Scientist: The target is a class I SAM-dependent methyltransferase from a Verrucomicrobiota bacterium. The site is a largely hydrophobic helical stretch with its neighboring loops, and the binder is a 69-residue minibinder.

The target sequence is: MERAEYATMFRVEETHWWYGALHRLIFQALDAELPDWRKKNVLDVGCGTGAILKQLGNPEKNVGIDLAPEAILFCRQRGLNNVRQGDIHALPFADASFDAVICSSVLYHEWVTDVEGAVREMHRVLRPGGVLLINVPAFPFLHSAHDEAVMTARRFRKRGIRQLLEKQNFRIRRLTYWTTFLFPLAIAARTFGGSKMGRDFETDHASFTQRAFTQIMALELRLLQSISLPFGVALLAVARRQSTM

The starting binder is: GYTENEYILIIVAHPFKIFSGALGVSDEERRDFLKNEDSPRFKQFRRDLSNYIEDEEDIDKLIDFMRAL

How do they meet?

Colleague: Every structure here is modeled, and every effect on binding is a prediction, not a measurement. The binder's first helix lies along the target's Phe181 to Phe192 and reaches Pro230 and Phe231. Its third helix meets the target's Phe139, Phe183, Ile187 and nearby arginines.

Scientist: What does Y2P/D60E do?

Colleague: It is predicted to strengthen binding, so this mutant becomes the working design. Neither position, in the first and fourth helices, touches the target steadily before or after. The binder's Glu54 even loses a hydrogen bond to the backbone of target Lys158, so the contacts don't explain the gain.

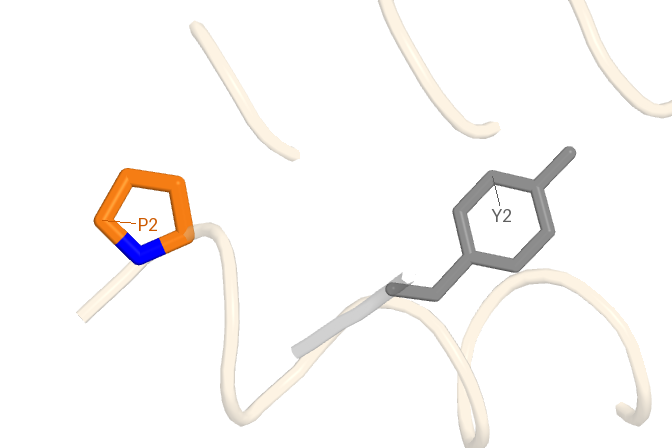
Y2P is shown with the old binder laid onto the new pose and no target residue near enough to draw; close-ups show old side chains gray, new ones orange and target residues blue. Throughout, dashed lines are the polar contacts of just the one model drawn; the description keeps to bonds found in a majority of the models.

Scientist: And F16L/F19D, in the first helix?

Colleague: That is predicted to weaken binding greatly. The binder's Phe16 rests on target Ile187, Ala188 and Phe192, and its Phe19 on Leu185, Ala188 and Ala189. The mutant cannot be placed reliably. Shrinking one side chain and charging the other probably suits this greasy surface poorly, but their effects can't be separated.

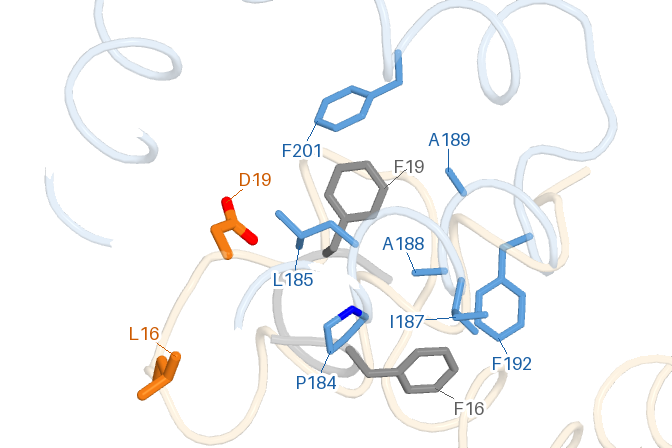
F16L/F19D is laid onto the earlier pose, near target Leu185, Ile187, Ala188 and Phe192.

Scientist: What about Y7L/I18P?

Colleague: The pair is predicted to weaken binding sharply. Neither position has a stable target contact in either form, yet the binder's Ile8, Val12 and Pro15 lose target Phe231, Phe183 and Pro184, respectively. Proline lacks the backbone hydrogen that a helix uses, so Pro18 may distort the first helix, though Leu7 could contribute.

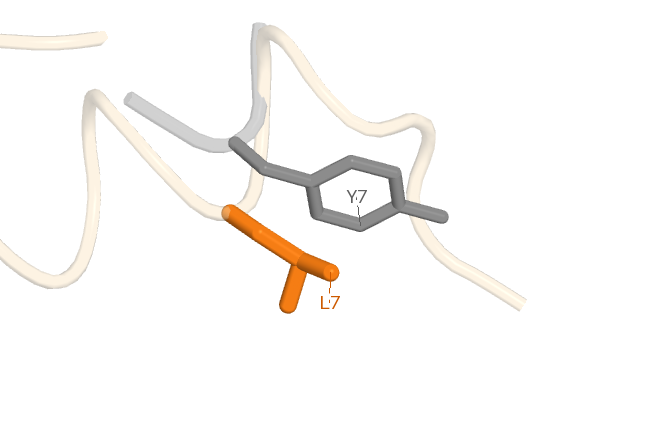
Y7L is shown with no target residue close enough to draw.

Scientist: How does F45N/N51M fare in the third helix?

Colleague: It is predicted to weaken binding severely. The binder's Phe45 covers target Ile187, while its Asn51 touches Phe139 and hydrogen-bonds to Arg155. The mutant has no trustworthy pose. A polar group over Ile187, the loss of the hydrogen-bonding amide at 51, or both could be responsible.

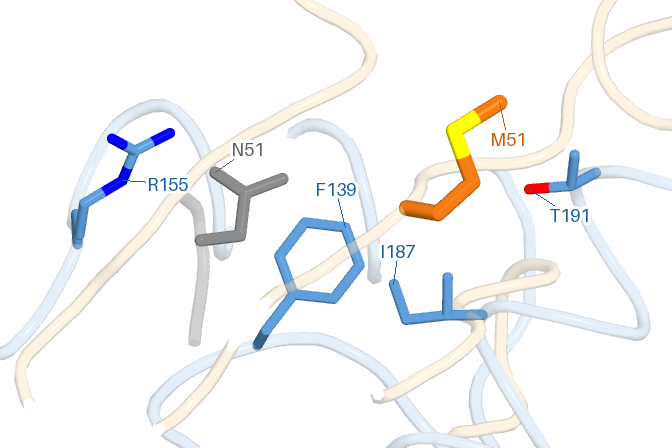
N51M is laid onto the earlier pose, with target Phe139, Arg155, Ile187 and Thr191.

Scientist: And K35N?

Colleague: Predicted binding is essentially unchanged, and Lys35 stays. Neither lysine nor asparagine at this second-helix position keeps in contact with the target.

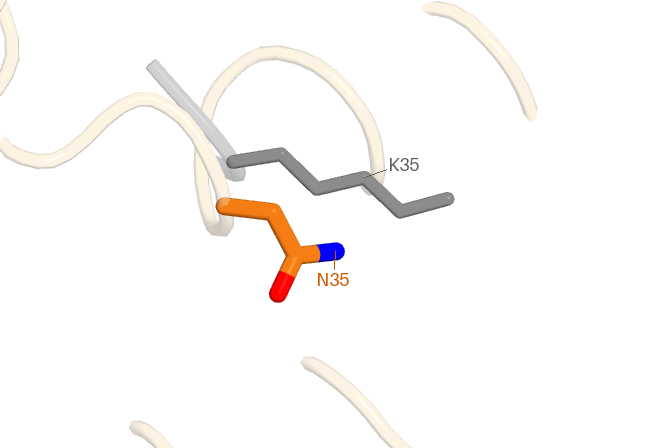
K35N appears without any target residue in drawing range.

Scientist: What happens with F16Y/R30L?

Colleague: These substitutions are predicted to weaken binding greatly. Tyr16 loses the hold that Phe16 has on target Ile187, Ala188 and Phe192. The binder's Leu30, in the second helix, settles against Phe192, which Arg30 only grazes, and other first-helix contacts shift. The added hydroxyl may be hard to bury on a nonpolar patch, though Tyr16 isn't tested alone.

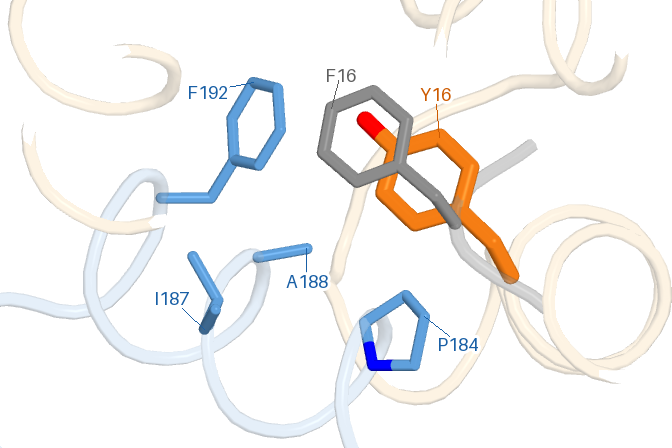
F16Y is shown with target Pro184, Ile187, Ala188 and Phe192.

Scientist: What does I11T do?

Colleague: It is predicted to weaken binding by a wide margin. In the first helix, Thr11 still touches target Phe181, as Ile11 does, but the binder's Val12, Asn51 and Tyr52 lose Phe183, Phe139 and Ile187, respectively. Threonine offers less nonpolar surface, which may matter with this design's packing around Phe181.

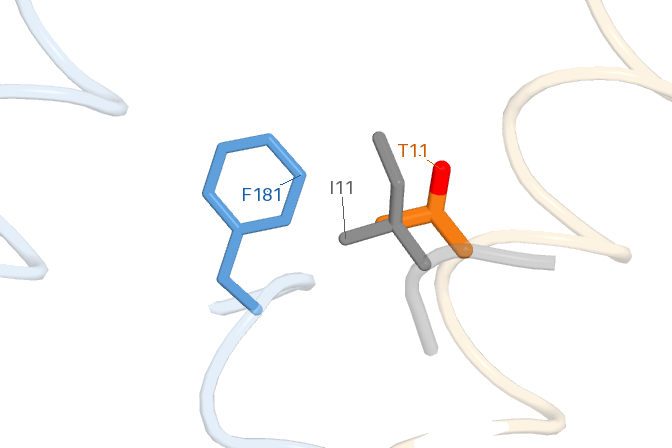
I11T is shown beside target Phe181.

Scientist: And Y52K/I53M?

Colleague: Together they are predicted to weaken binding sharply. The binder's Tyr52, ending the third helix, sits against target Phe139, Phe183, Ile187 and Val233, with a backbone hydrogen bond to Gly232. Lys52 reaches only Ala138 and Phe183. In the following loop, Met53 keeps isoleucine's contacts with target Phe183 and Phe231, so the lost ring is the likelier cause.

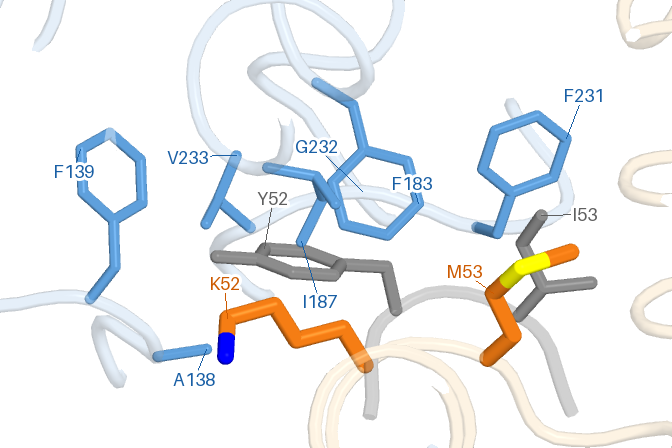
Y52K/I53M is shown among target Phe139, Phe183, Ile187, Phe231 and Val233.

Scientist: What about I53M alone?

Colleague: It leaves predicted binding about the same and isn't kept. Either hydrophobic side chain lies against target Phe183 and Phe231. That points to Y52K as the damaging half of the previous pair.

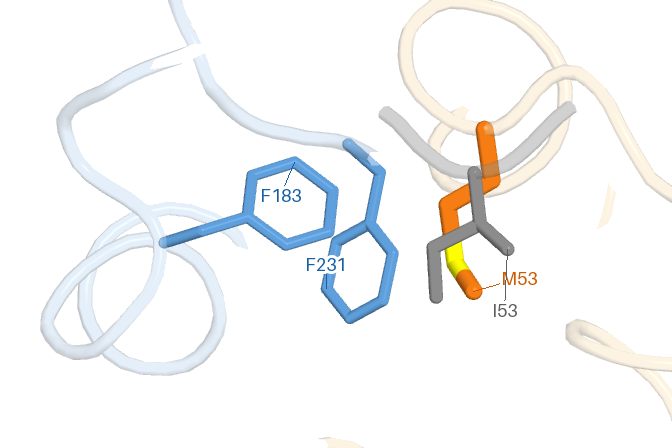
I53M is shown with target Phe183 and Phe231.

Scientist: How does P15F fare?

Colleague: It is predicted to strengthen binding, and it joins the working design. The binder's Pro15 touches only target Pro184, whereas Phe15 also reaches Phe181 and Ile216. Nearby, the binder's Phe19 gains Leu182 and Pro184. The larger side chain probably fills hydrophobic space, and removing a proline may also steady the first helix.

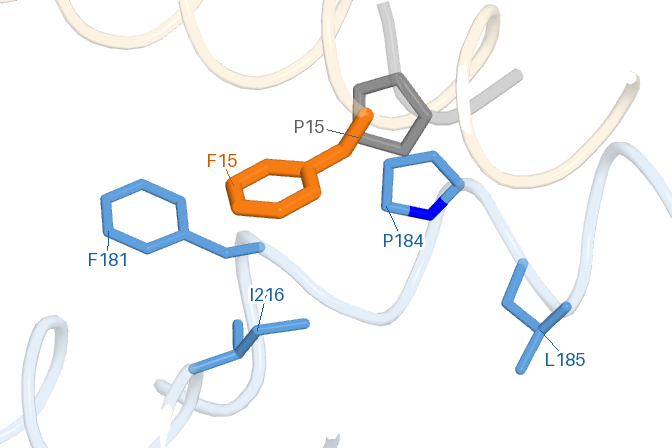
P15F is shown with target Phe181, Pro184, Leu185 and Ile216.

Scientist: And F15T at that same position?

Colleague: Threonine is predicted to weaken binding, so Phe15 stays. Thr15 keeps target Pro184 but gives up Phe181 and Ile216. This suggests that nonpolar bulk matters here, beyond simply being rid of proline.

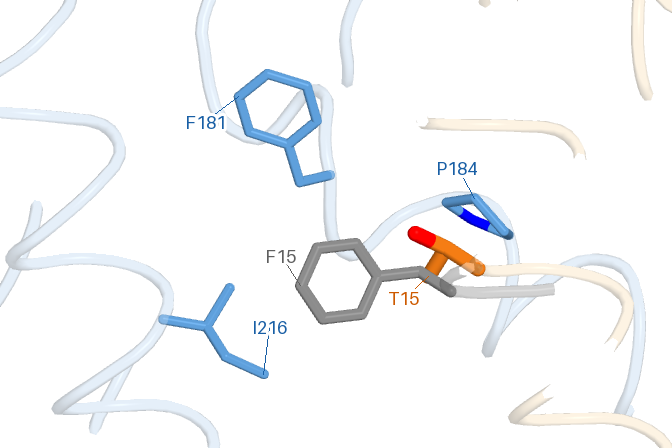
F15T is shown against target Phe181, Pro184 and Ile216.

Scientist: What comes of V25D/N51Y?

Colleague: It is predicted to weaken binding greatly. The binder's loop residue 25 still meets target Phe192, but now brings a negative charge to that ring. Tyr51 leans on target Arg155, without asparagine's hydrogen bond to it or contact with Phe139. Either change could be costly.

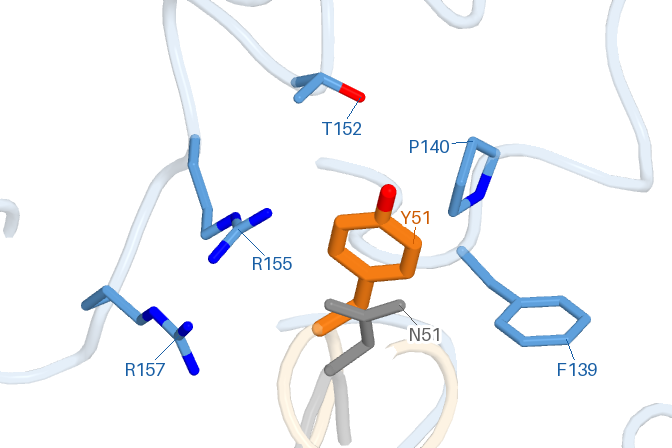
N51Y is shown near target Phe139, Arg155 and Arg157.

Scientist: What does I11T do now that Phe15 is present?

Colleague: This time predicted binding holds about level, and Ile11 is retained. Both side chains again touch target Phe181. The two backgrounds differ only at binder position 15, so Phe15, which also covers Phe181, plausibly makes the isoleucine less necessary.

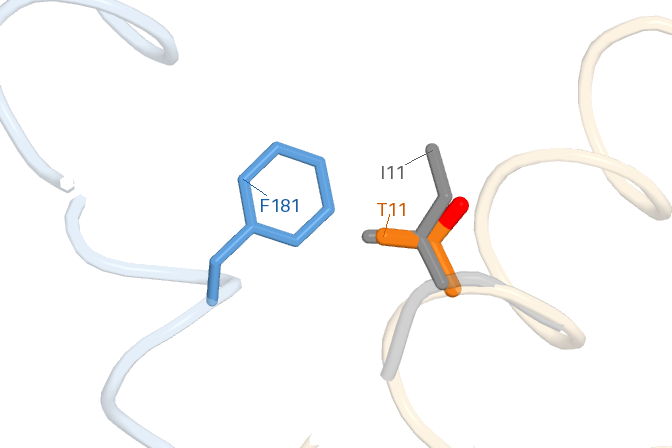
I11T is drawn next to target Phe181.

Scientist: And L49Y?

Colleague: That substitution is predicted to weaken binding. Like leucine, Tyr49 in the third helix contacts target Phe183 and Ile187, but the binder's Val12 loses Phe183 and its Phe16 loses Ile187. Although other contacts form, the larger ring may crowd the patch that the two helices share.

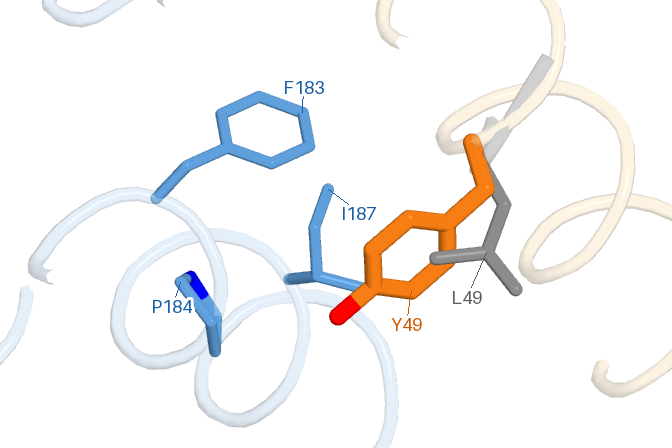
L49Y is shown with target Phe183, Pro184 and Ile187.

Scientist: What about F33I/Y52F?

Colleague: The combination is predicted to weaken binding severely. In the second helix, Phe33 spans target Thr191 and Phe192, while Ile33 reaches only Phe192. The binder's Phe52 keeps tyrosine's packing partners and makes a backbone hydrogen bond to target Gly232. The shorter reach at 33 or the missing hydroxyl at 52 may matter, but the contacts hardly account for so large a drop.

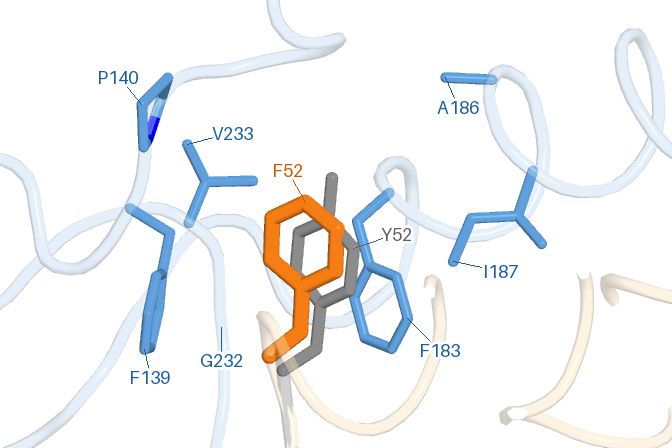
Y52F is shown among target Phe139, Phe183, Ile187, Gly232 and Val233.

Scientist: How does R41W/F45M do?

Colleague: There is no appreciable change in predicted binding, and the pair isn't adopted. In the third helix, Trp41 loses arginine's contact with target Thr191, while Met45 takes over from phenylalanine on Ile187. Position 45 seems able to manage with a nonpolar side chain that has no ring.

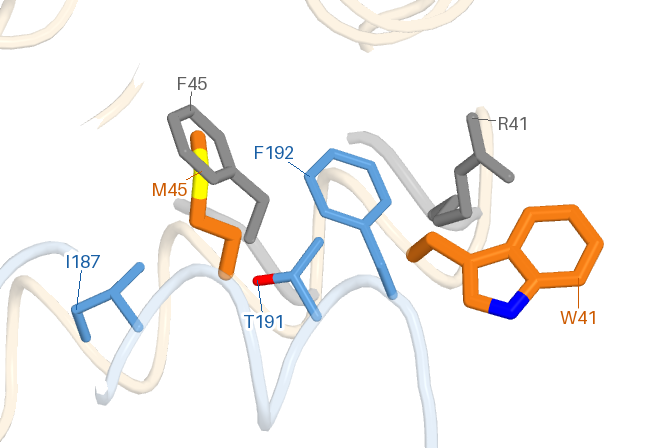
R41W/F45M is shown with target Ile187, Thr191 and Phe192.

Scientist: And E4R/F15L?

Colleague: Predicted binding stays much the same, so the working design stands. Binder residue 4, early in the first helix, touches target Ile227 with either charge. Leu15 keeps target Phe181 and Pro184 but not Ile216. Since proline and threonine both miss Phe181, reaching that ring may be what counts, although Arg4 could mask a cost.

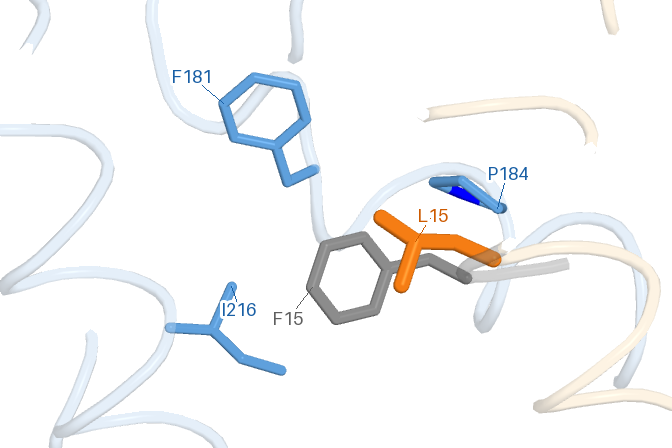
F15L is shown beside target Phe181, Pro184 and Ile216.

Scientist: What does F45M/D48T do?

Colleague: It is predicted to strengthen binding, and both substitutions are kept. Met45 stays on target Ile187. A helical turn away, Thr48 trades aspartate's salt bridge with target Arg190 for packing against Phe139 and Ile187, and the binder's Tyr52 gains Ala138 and Pro140. Threonine's methyl group may suit this nonpolar patch better than a carboxylate does. F45M also appears in a neutral pair, which hints at D48T, but neither is tested alone.

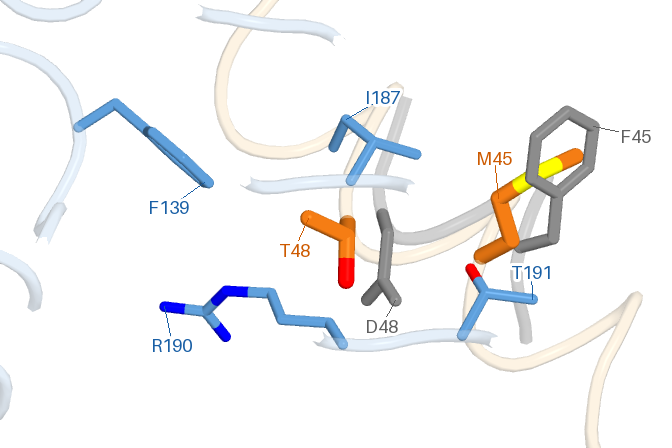
F45M/D48T is shown with target Phe139, Ile187, Arg190 and Thr191.

Scientist: Which design comes out best overall?

Colleague: The one carrying Y2P/P15F/F45M/D48T/D60E. Together these are predicted to strengthen binding greatly over the start, and the interface is modeled with confidence.

Its sequence is: GPTENEYILIIVAHFFKIFSGALGVSDEERRDFLKNEDSPRFKQMRRTLSNYIEDEEDIEKLIDFMRAL

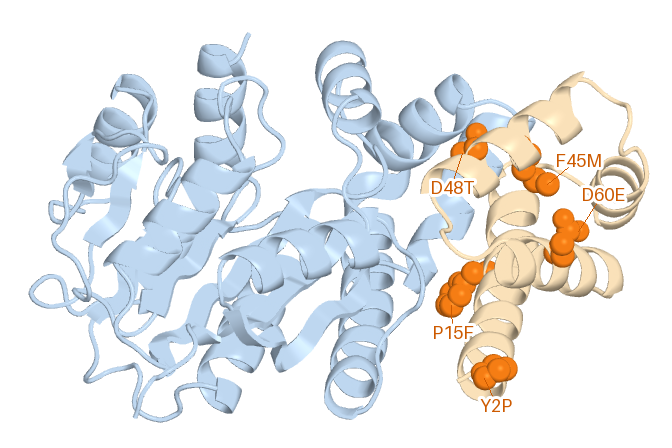
The final complex has the target in pale blue, the binder in pale orange and the side chains that differ from the start as orange spheres.

Scientist: So what does this target want from a binder?

Colleague: The predictions favor broad hydrophobic cover of the target's helix from Phe181 to Phe192. On the binder's first helix, that means a large nonpolar residue at 15 that reaches target Phe181, either phenylalanine or probably leucine. With Phe15 present, position 11 tolerates threonine. The binder's Phe16 and Phe19 continue the cover, and its Val25 and Phe33 meet target Phe192, though the evidence for these comes from paired substitutions.

Around the third helix, they favor methionine or phenylalanine at 45 and leucine at 49 over target Ile187, with Thr48 alongside Met45. They also favor keeping the binder's Asn51 near the target's arginines, its Tyr52 against Phe139 and Phe183, and isoleucine or methionine at 53.

They disfavor a small residue at 15 and tyrosine at 49. The paired mutants also caution against charge at 19, 25 or 52, added polarity at 16 or 45, and proline in the middle of the first helix. A substitution's predicted cost can depend on its neighbors, so it is worth reassessing when nearby packing changes.